Designing a minibinder against a Polyangium STAS/SEC14 protein

The target is a STAS/SEC14 domain-containing protein from Polyangium.

Target sequence: MRVGGHDIDVETPDLLILRIRREIFPADAEAFGAAMKAQTRGGTAFILSLIEGEIAMSATSRKAFIEAMRGIPRLVNAVVGASFGSRVLAQLVATAARVLARTGFDLAFFDDEPSARAWLRAQGCVACGAPSGPDRSSGLS

Starting binder sequence: NKLVFRFRVRGGDEEDVVEEISRALSRLFDEMRKYAKSSGISIREALDEIREKFYEQLDFLLDTGIITEKQYKILSDYADALFKKYASQ

This is the structural model for those sequences.
Amino acid sequence: MRVGGHDIDVETPDLLILRIRREIFPADAEAFGAAMKAQTRGGTAFILSLIEGEIAMSATSRKAFIEAMRGIPRLVNAVVGASFGSRVLAQLVATAARVLARTGFDLAFFDDEPSARAWLRAQGCVACGAPSGPDRSSGLS
Amino acid sequence: NKLVFRFRVRGGDEEDVVEEISRALSRLFDEMRKYAKSSGISIREALDEIREKFYEQLDFLLDTGIITEKQYKILSDYADALFKKYASQ
Repeated sequence: MRVGGHDIDVETPDLLILRIRREIFPADAEAFGAAMKAQTRGGTAFILSLIEGEIAMSATSRKAFIEAMRGIPRLVNAVVGASFGSRVLAQLVATAARVLARTGFDLAFFDDEPSARAWLRAQGCVACGAPSGPDRSSGLS
Repeated sequence: NKLVFRFRVRGGDEEDVVEEISRALSRLFDEMRKYAKSSGISIREALDEIREKFYEQLDFLLDTGIITEKQYKILSDYADALFKKYASQ
């Protein structure tokens, strides 16, 4: 599903995948938060964020994102492809979310998707136990 | 390169916003030392990124009423001290 310049996808049963391409506008942040709430089962939302370029969020977008995620007990967000500056931004936004939304926010950064998925699996994400290739004949790692 | 941030503050983490933000900044400086070389940027470039993003975050918190002007001053003075410390190394 396309949201602005971004994509939101669901891997059943429990993984939300965000492809973030550029600036996250307030409407994008609201849609991301709604998707995270919809995927919160058993109190945890598992998120794989695939970054394409530099992320940016205005104050209005940050506020919209934090408000949209209010009430989610735990977020586990694995981020792939973030530059150092984007990591700084993401960590500061996550800190604000922990303070303002009282969300248990676990954030980790990876250079590649397989490493991010392994971490999410270790955190309890069921969908991250399977290969994501175009041909999944065996379904095992 | 796995980083997990959890805050635990005596009496609860939701009651001391200045302390939590200060801890987040300290962790960013620690992370800077670990990852600046692997990211292909200098310590000075990393400091500039942290400074820029941190003040943007403080402005956001002030504009939304989450911190007061007094708290903003405390956090900016703390941040300036850290930037000065690491810029001299």

All structures and outcomes described here are computed predictions that no experiment has verified.

Round 1. Problem: What does Q57→S, in the binder's second helix, do? Solution: It is predicted to weaken binding, so the starting design remains the baseline. Serine has less reach than glutamine, but neither design has a reliable placement on the target, so contacts cannot explain the result.

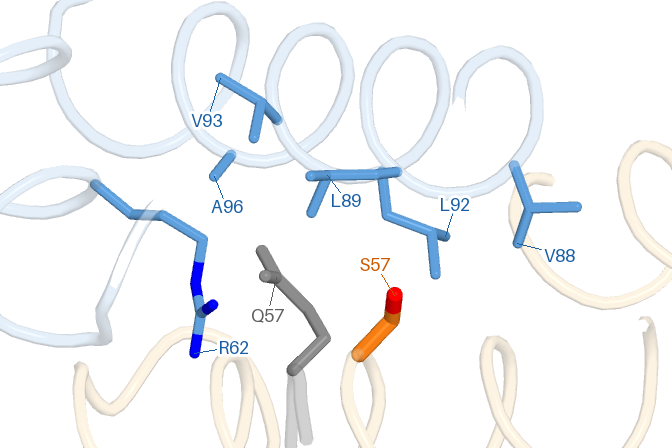
Binder Q57→S, with the old side chain in gray, the new one in orange, and target residues including R62, L92 and A96 in blue. Only one of the repeated predictions is pictured each time, with dashes for its possible hydrogen bonds; a bond that most other predictions lack is treated as absent in the text.

Round 2. Problem: How does the binder fare with M32→L/K53→R, in its first and second helices? Solution: Predicted affinity decreases, and the pair is dropped. Both substitutions preserve chemical character while changing shape, and the binding mode remains too uncertain to blame either.

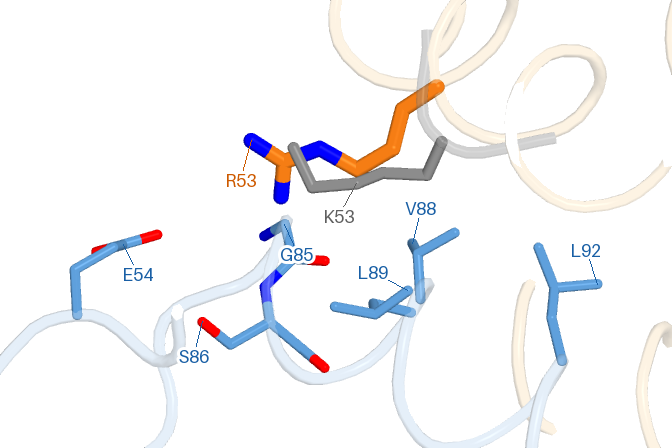
Binder K53→R, with target residues including E54, G85, V88 and L89.

Round 3. Problem: What follows from F7→K/L61→Q, in the binder's opening loop and second helix? Solution: The pair is predicted to be deleterious and is set aside. Two hydrophobic side chains become polar, with no dependable complex to show what they touch.

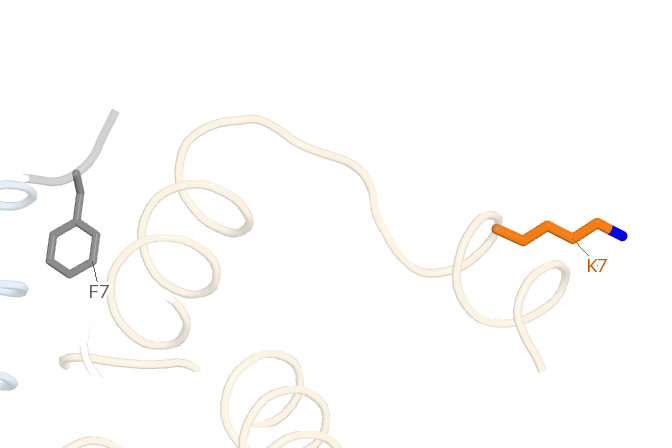
Binder F7→K, with the old binder overlaid on the new pose and no target residue near enough to draw.

Round 4. Problem: What about F7→V alone in that binder loop? Solution: It is predicted to be neutral, and the baseline stands. The aromatic ring shows no clear advantage over a smaller hydrophobic group while the binder's placement is unresolved.

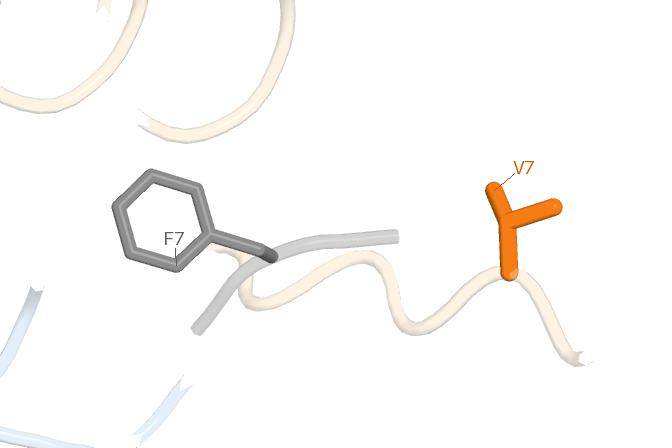
Binder F7→V, with the old binder overlaid on the new pose and no target residue in range.

Round 5. Problem: How does R6→L/K53→E, in the binder's opening loop and second helix, compare? Solution: It is predicted to weaken binding and is not kept. One positive charge is removed and another reversed, but no trustworthy contacts link either change to the outcome.

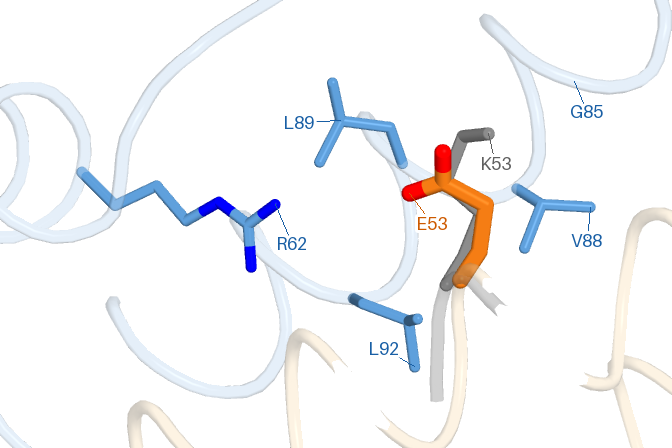
Binder K53→E, with target R62, G85, V88, L89 and L92.

Round 6. Problem: What happens with E20→R/F60→R, in the binder's first and second helices? Solution: Predicted affinity decreases, leaving the baseline unchanged. Arginines replace an acid and an aromatic ring, and the docking is still too uncertain to supply a reason.

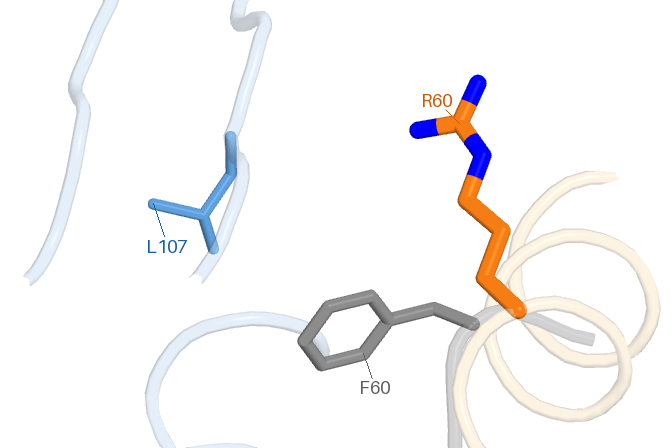
Binder F60→R and target L107, with the old binder overlaid on the new pose.

Round 7. Problem: What is the effect of L3→V/E56→R, in the binder's opening loop and second helix? Solution: The pair is predicted to be deleterious and is discarded. It shortens a hydrophobic side chain and reverses a charge, again without a defined interface to interpret.

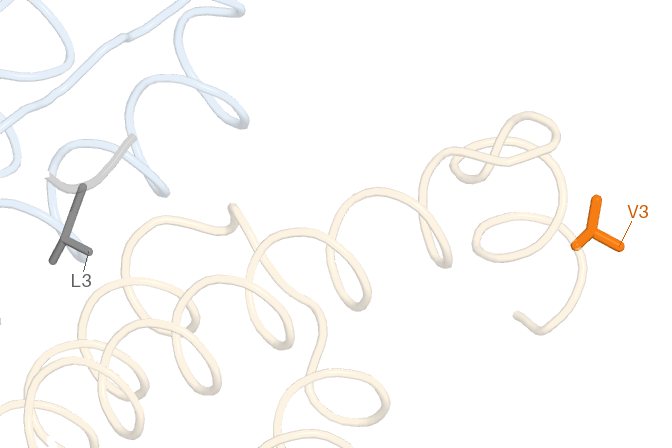
Binder L3→V, with the old binder overlaid on the new pose and no target residue nearby.

Round 8. Problem: What does E56→D, in the binder's second helix, do? Solution: It is predicted to strengthen binding greatly, and this design becomes the baseline. The previously unsettled binder now has a defined placement, with its D56 forming a salt bridge to target R62. Glutamate carries the same charge, so the gain may come from how the shorter aspartate positions its carboxylate.

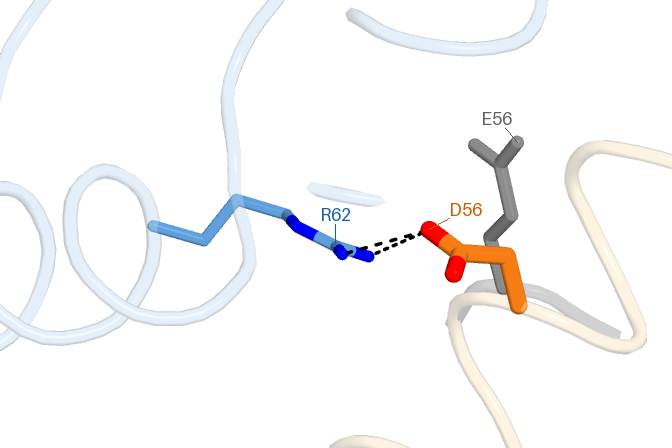
Binder E56→D, with target R62.

Round 9. Problem: How does the binder respond to L28→Q in its first helix? Solution: Predicted affinity decreases sharply, so leucine stays. Binder L28 rests against target V88, Q91 and L92, whereas the glutamine variant has no reliable placement. A polar amide probably suits this largely hydrophobic patch poorly, because burying it costs hydrogen bonds to water.

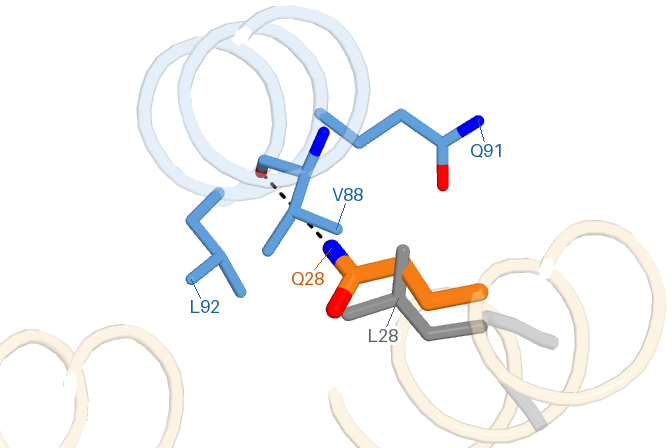
Binder L28→Q, with target V88, Q91 and L92.

Round 10. Problem: What comes of L3→R in the binder's opening loop? Solution: It is predicted to be neutral and is not adopted. Binder L3 makes a backbone hydrogen bond to target D111, while R3 finds no lasting partner. Elsewhere, binder F60 gains contact with target L100. These changes may offset each other, or both may matter little.

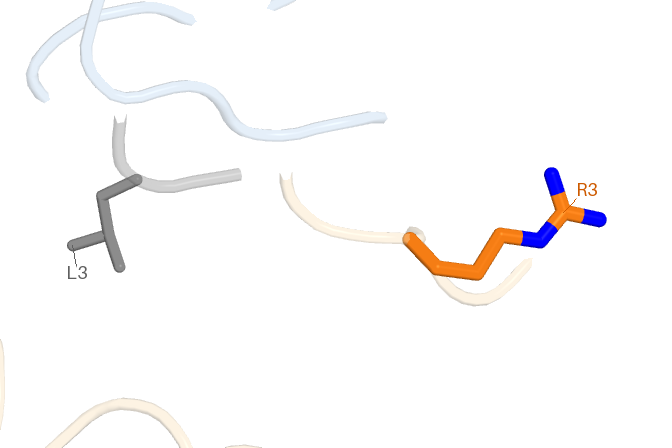
Binder L3→R, with the old binder overlaid on the new pose and no target residue close enough to show.

Round 11. Problem: What does K53→N do in the binder's second helix? Solution: It is predicted to be strongly deleterious, and lysine is retained. Binder K53 lies along target G85, V88 and L89, and with asparagine the binding mode becomes uncertain. Lysine's long hydrocarbon stem likely provides packing that a short amide cannot.

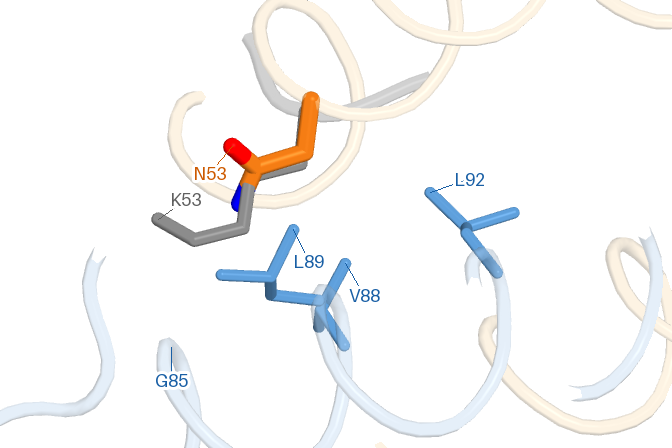
Binder K53→N, with target G85, V88, L89 and L92.

Round 12. Problem: How does K53→E/D56→Q, in the same binder helix, fare? Solution: It is predicted to weaken binding greatly and is rejected. The complex is no longer well defined. Glutamate may disrupt the packing of binder K53 on target G85, V88 and L89, and uncharged glutamine cannot keep the salt bridge to target R62. Their shares of the loss cannot be separated.

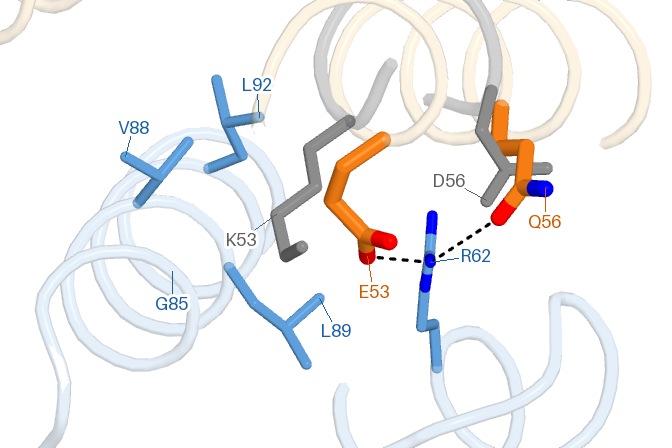
Binder K53→E/D56→Q, with target R62, G85, V88, L89 and L92.

Round 13. Problem: What follows from A24→F/F54→L, in the binder's first and second helices? Solution: Predicted affinity decreases steeply, and the baseline holds. Binder A24 sits against target T95, but F24 meets target Q91 and L92 instead. Binder L28 loses both of those partners, and binder E31 loses its hydrogen bond to target Q91. New contacts from the binder's opening loop to target T95, F109 and F110 do not compensate. The ring may crowd out useful neighbors, although F54→L could also contribute, even though that position only grazes target L92 before and after.

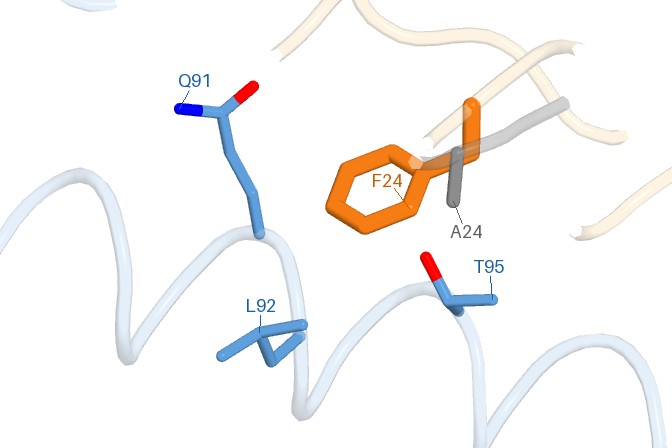
Binder A24→F, with target Q91, L92 and T95.

Round 14. Problem: What happens with F7→T/I66→A, in two binder loops? Solution: Predicted affinity increases greatly, and both substitutions join D56 in the baseline. Binder F7 contacts target Q91 and L107, with a backbone hydrogen bond to the latter, whereas T7 leans on target R98, which binder V9 releases. Binder A66 keeps isoleucine's contact with target L100. Binder F60 now reaches that leucine too, and binder K2 gains target F110. The smaller side chains may let the binder settle more snugly, but neither can be credited alone.

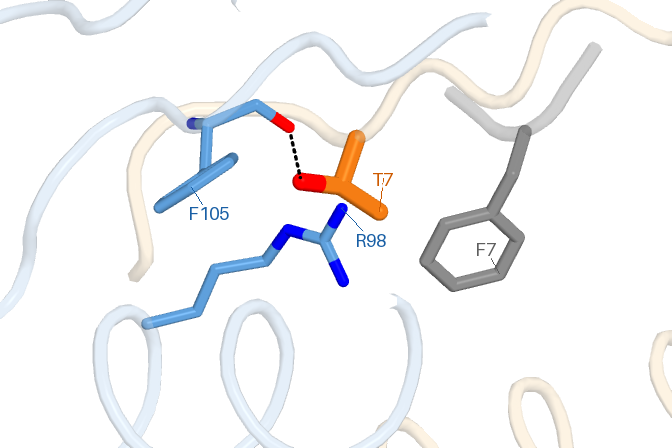
Binder F7→T and target R98 and F105, with the old binder overlaid on the new pose.

Round 15. Problem: How does L61→K/A66→T, in the binder's second helix and the following loop, compare? Solution: The pair is predicted to be highly deleterious and is dropped. Binder L61 covers target A96 and L100, and binder A66 also touches L100, but the variant has no dependable placement. Bringing charge and polarity to this hydrophobic patch is a plausible cause, with either substitution potentially responsible.

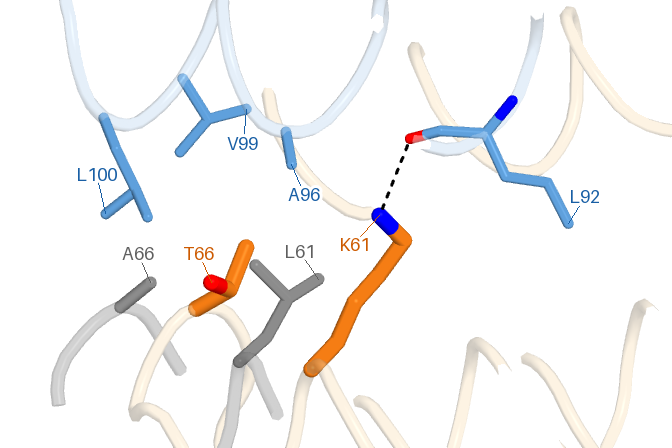
Binder L61→K/A66→T, with target L92, A96, V99 and L100.

Round 16. Problem: What is the effect of V17→E in the binder's first helix? Solution: It is predicted to weaken binding, so valine stays. Binder V17 nestles against target V99, which E17 only brushes, and binder Y35 loses contact with target R87. A carboxylate is probably a poor partner for the target's nonpolar valine.

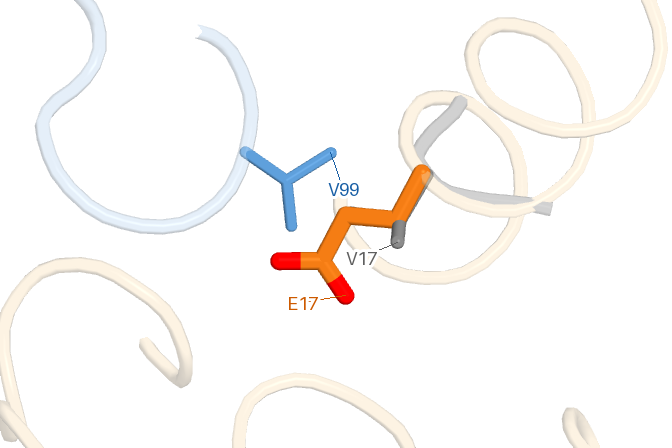
Binder V17→E, with target V99.

Round 17. Problem: What comes of K2→V/E49→S, in the binder's opening loop and second helix? Solution: Predicted affinity decreases, and neither substitution is kept. Binder K2 rests on target F110, while V2 makes no stable contact. Serine removes the possible repulsion between binder E49 and target E54, but gives up most of the packing on target F84 and G85. The packing lost across the two sites may outweigh any electrostatic relief.

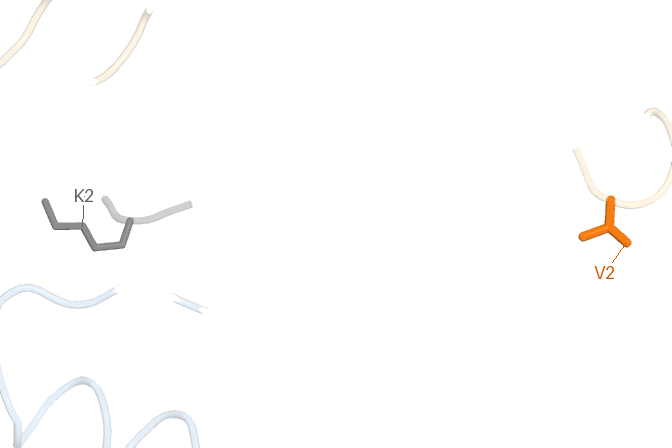
Binder K2→V, with the old binder overlaid on the new pose and no target residue within drawing range.

The best design comes from round 14 and carries F7→T/E56→D/I66→A. It is predicted to bind far more strongly than the starting design, through a confidently modelled interface.

Final binder sequence: NKLVFRTRVRGGDEEDVVEEISRALSRLFDEMRKYAKSSGISIREALDEIREKFYDQLDFLLDTGAITEKQYKILSDYADALFKKYASQ

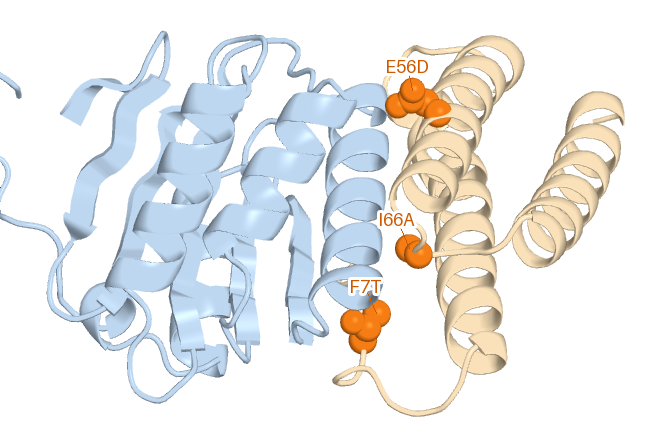
The final complex, with the target in pale blue, the binder in pale orange, and the side chains from F7→T/E56→D/I66→A as orange spheres.

The predictions favor a binder that covers the target's largely hydrophobic stretch from F84 to L100. Binder M32, I41, A46 and I50 gather around target F84, while binder L28 and the long stem of K53 cover target V88 and its neighbors. Further along, binder V17 and I21 meet target V99, and binder F60, L61 and A66 meet target L100. Polar contacts complete the fit: a short acid at binder position 56 pairs with target R62, binder E31 engages target R87 and Q91, and binder Q57 hydrogen bonds to the backbone of target L92.

Within the binder, the predictions also favor T7 and A66 as a pair, and keeping the longer side chains of K2 and E49. They disfavor a polar amide at 28, an acid at 17 and a short amide at 53. On the less direct evidence of paired substitutions, they also argue against a bulky ring at 24, losing the negative charge at 56, and adding charge or polarity at 61 and 66.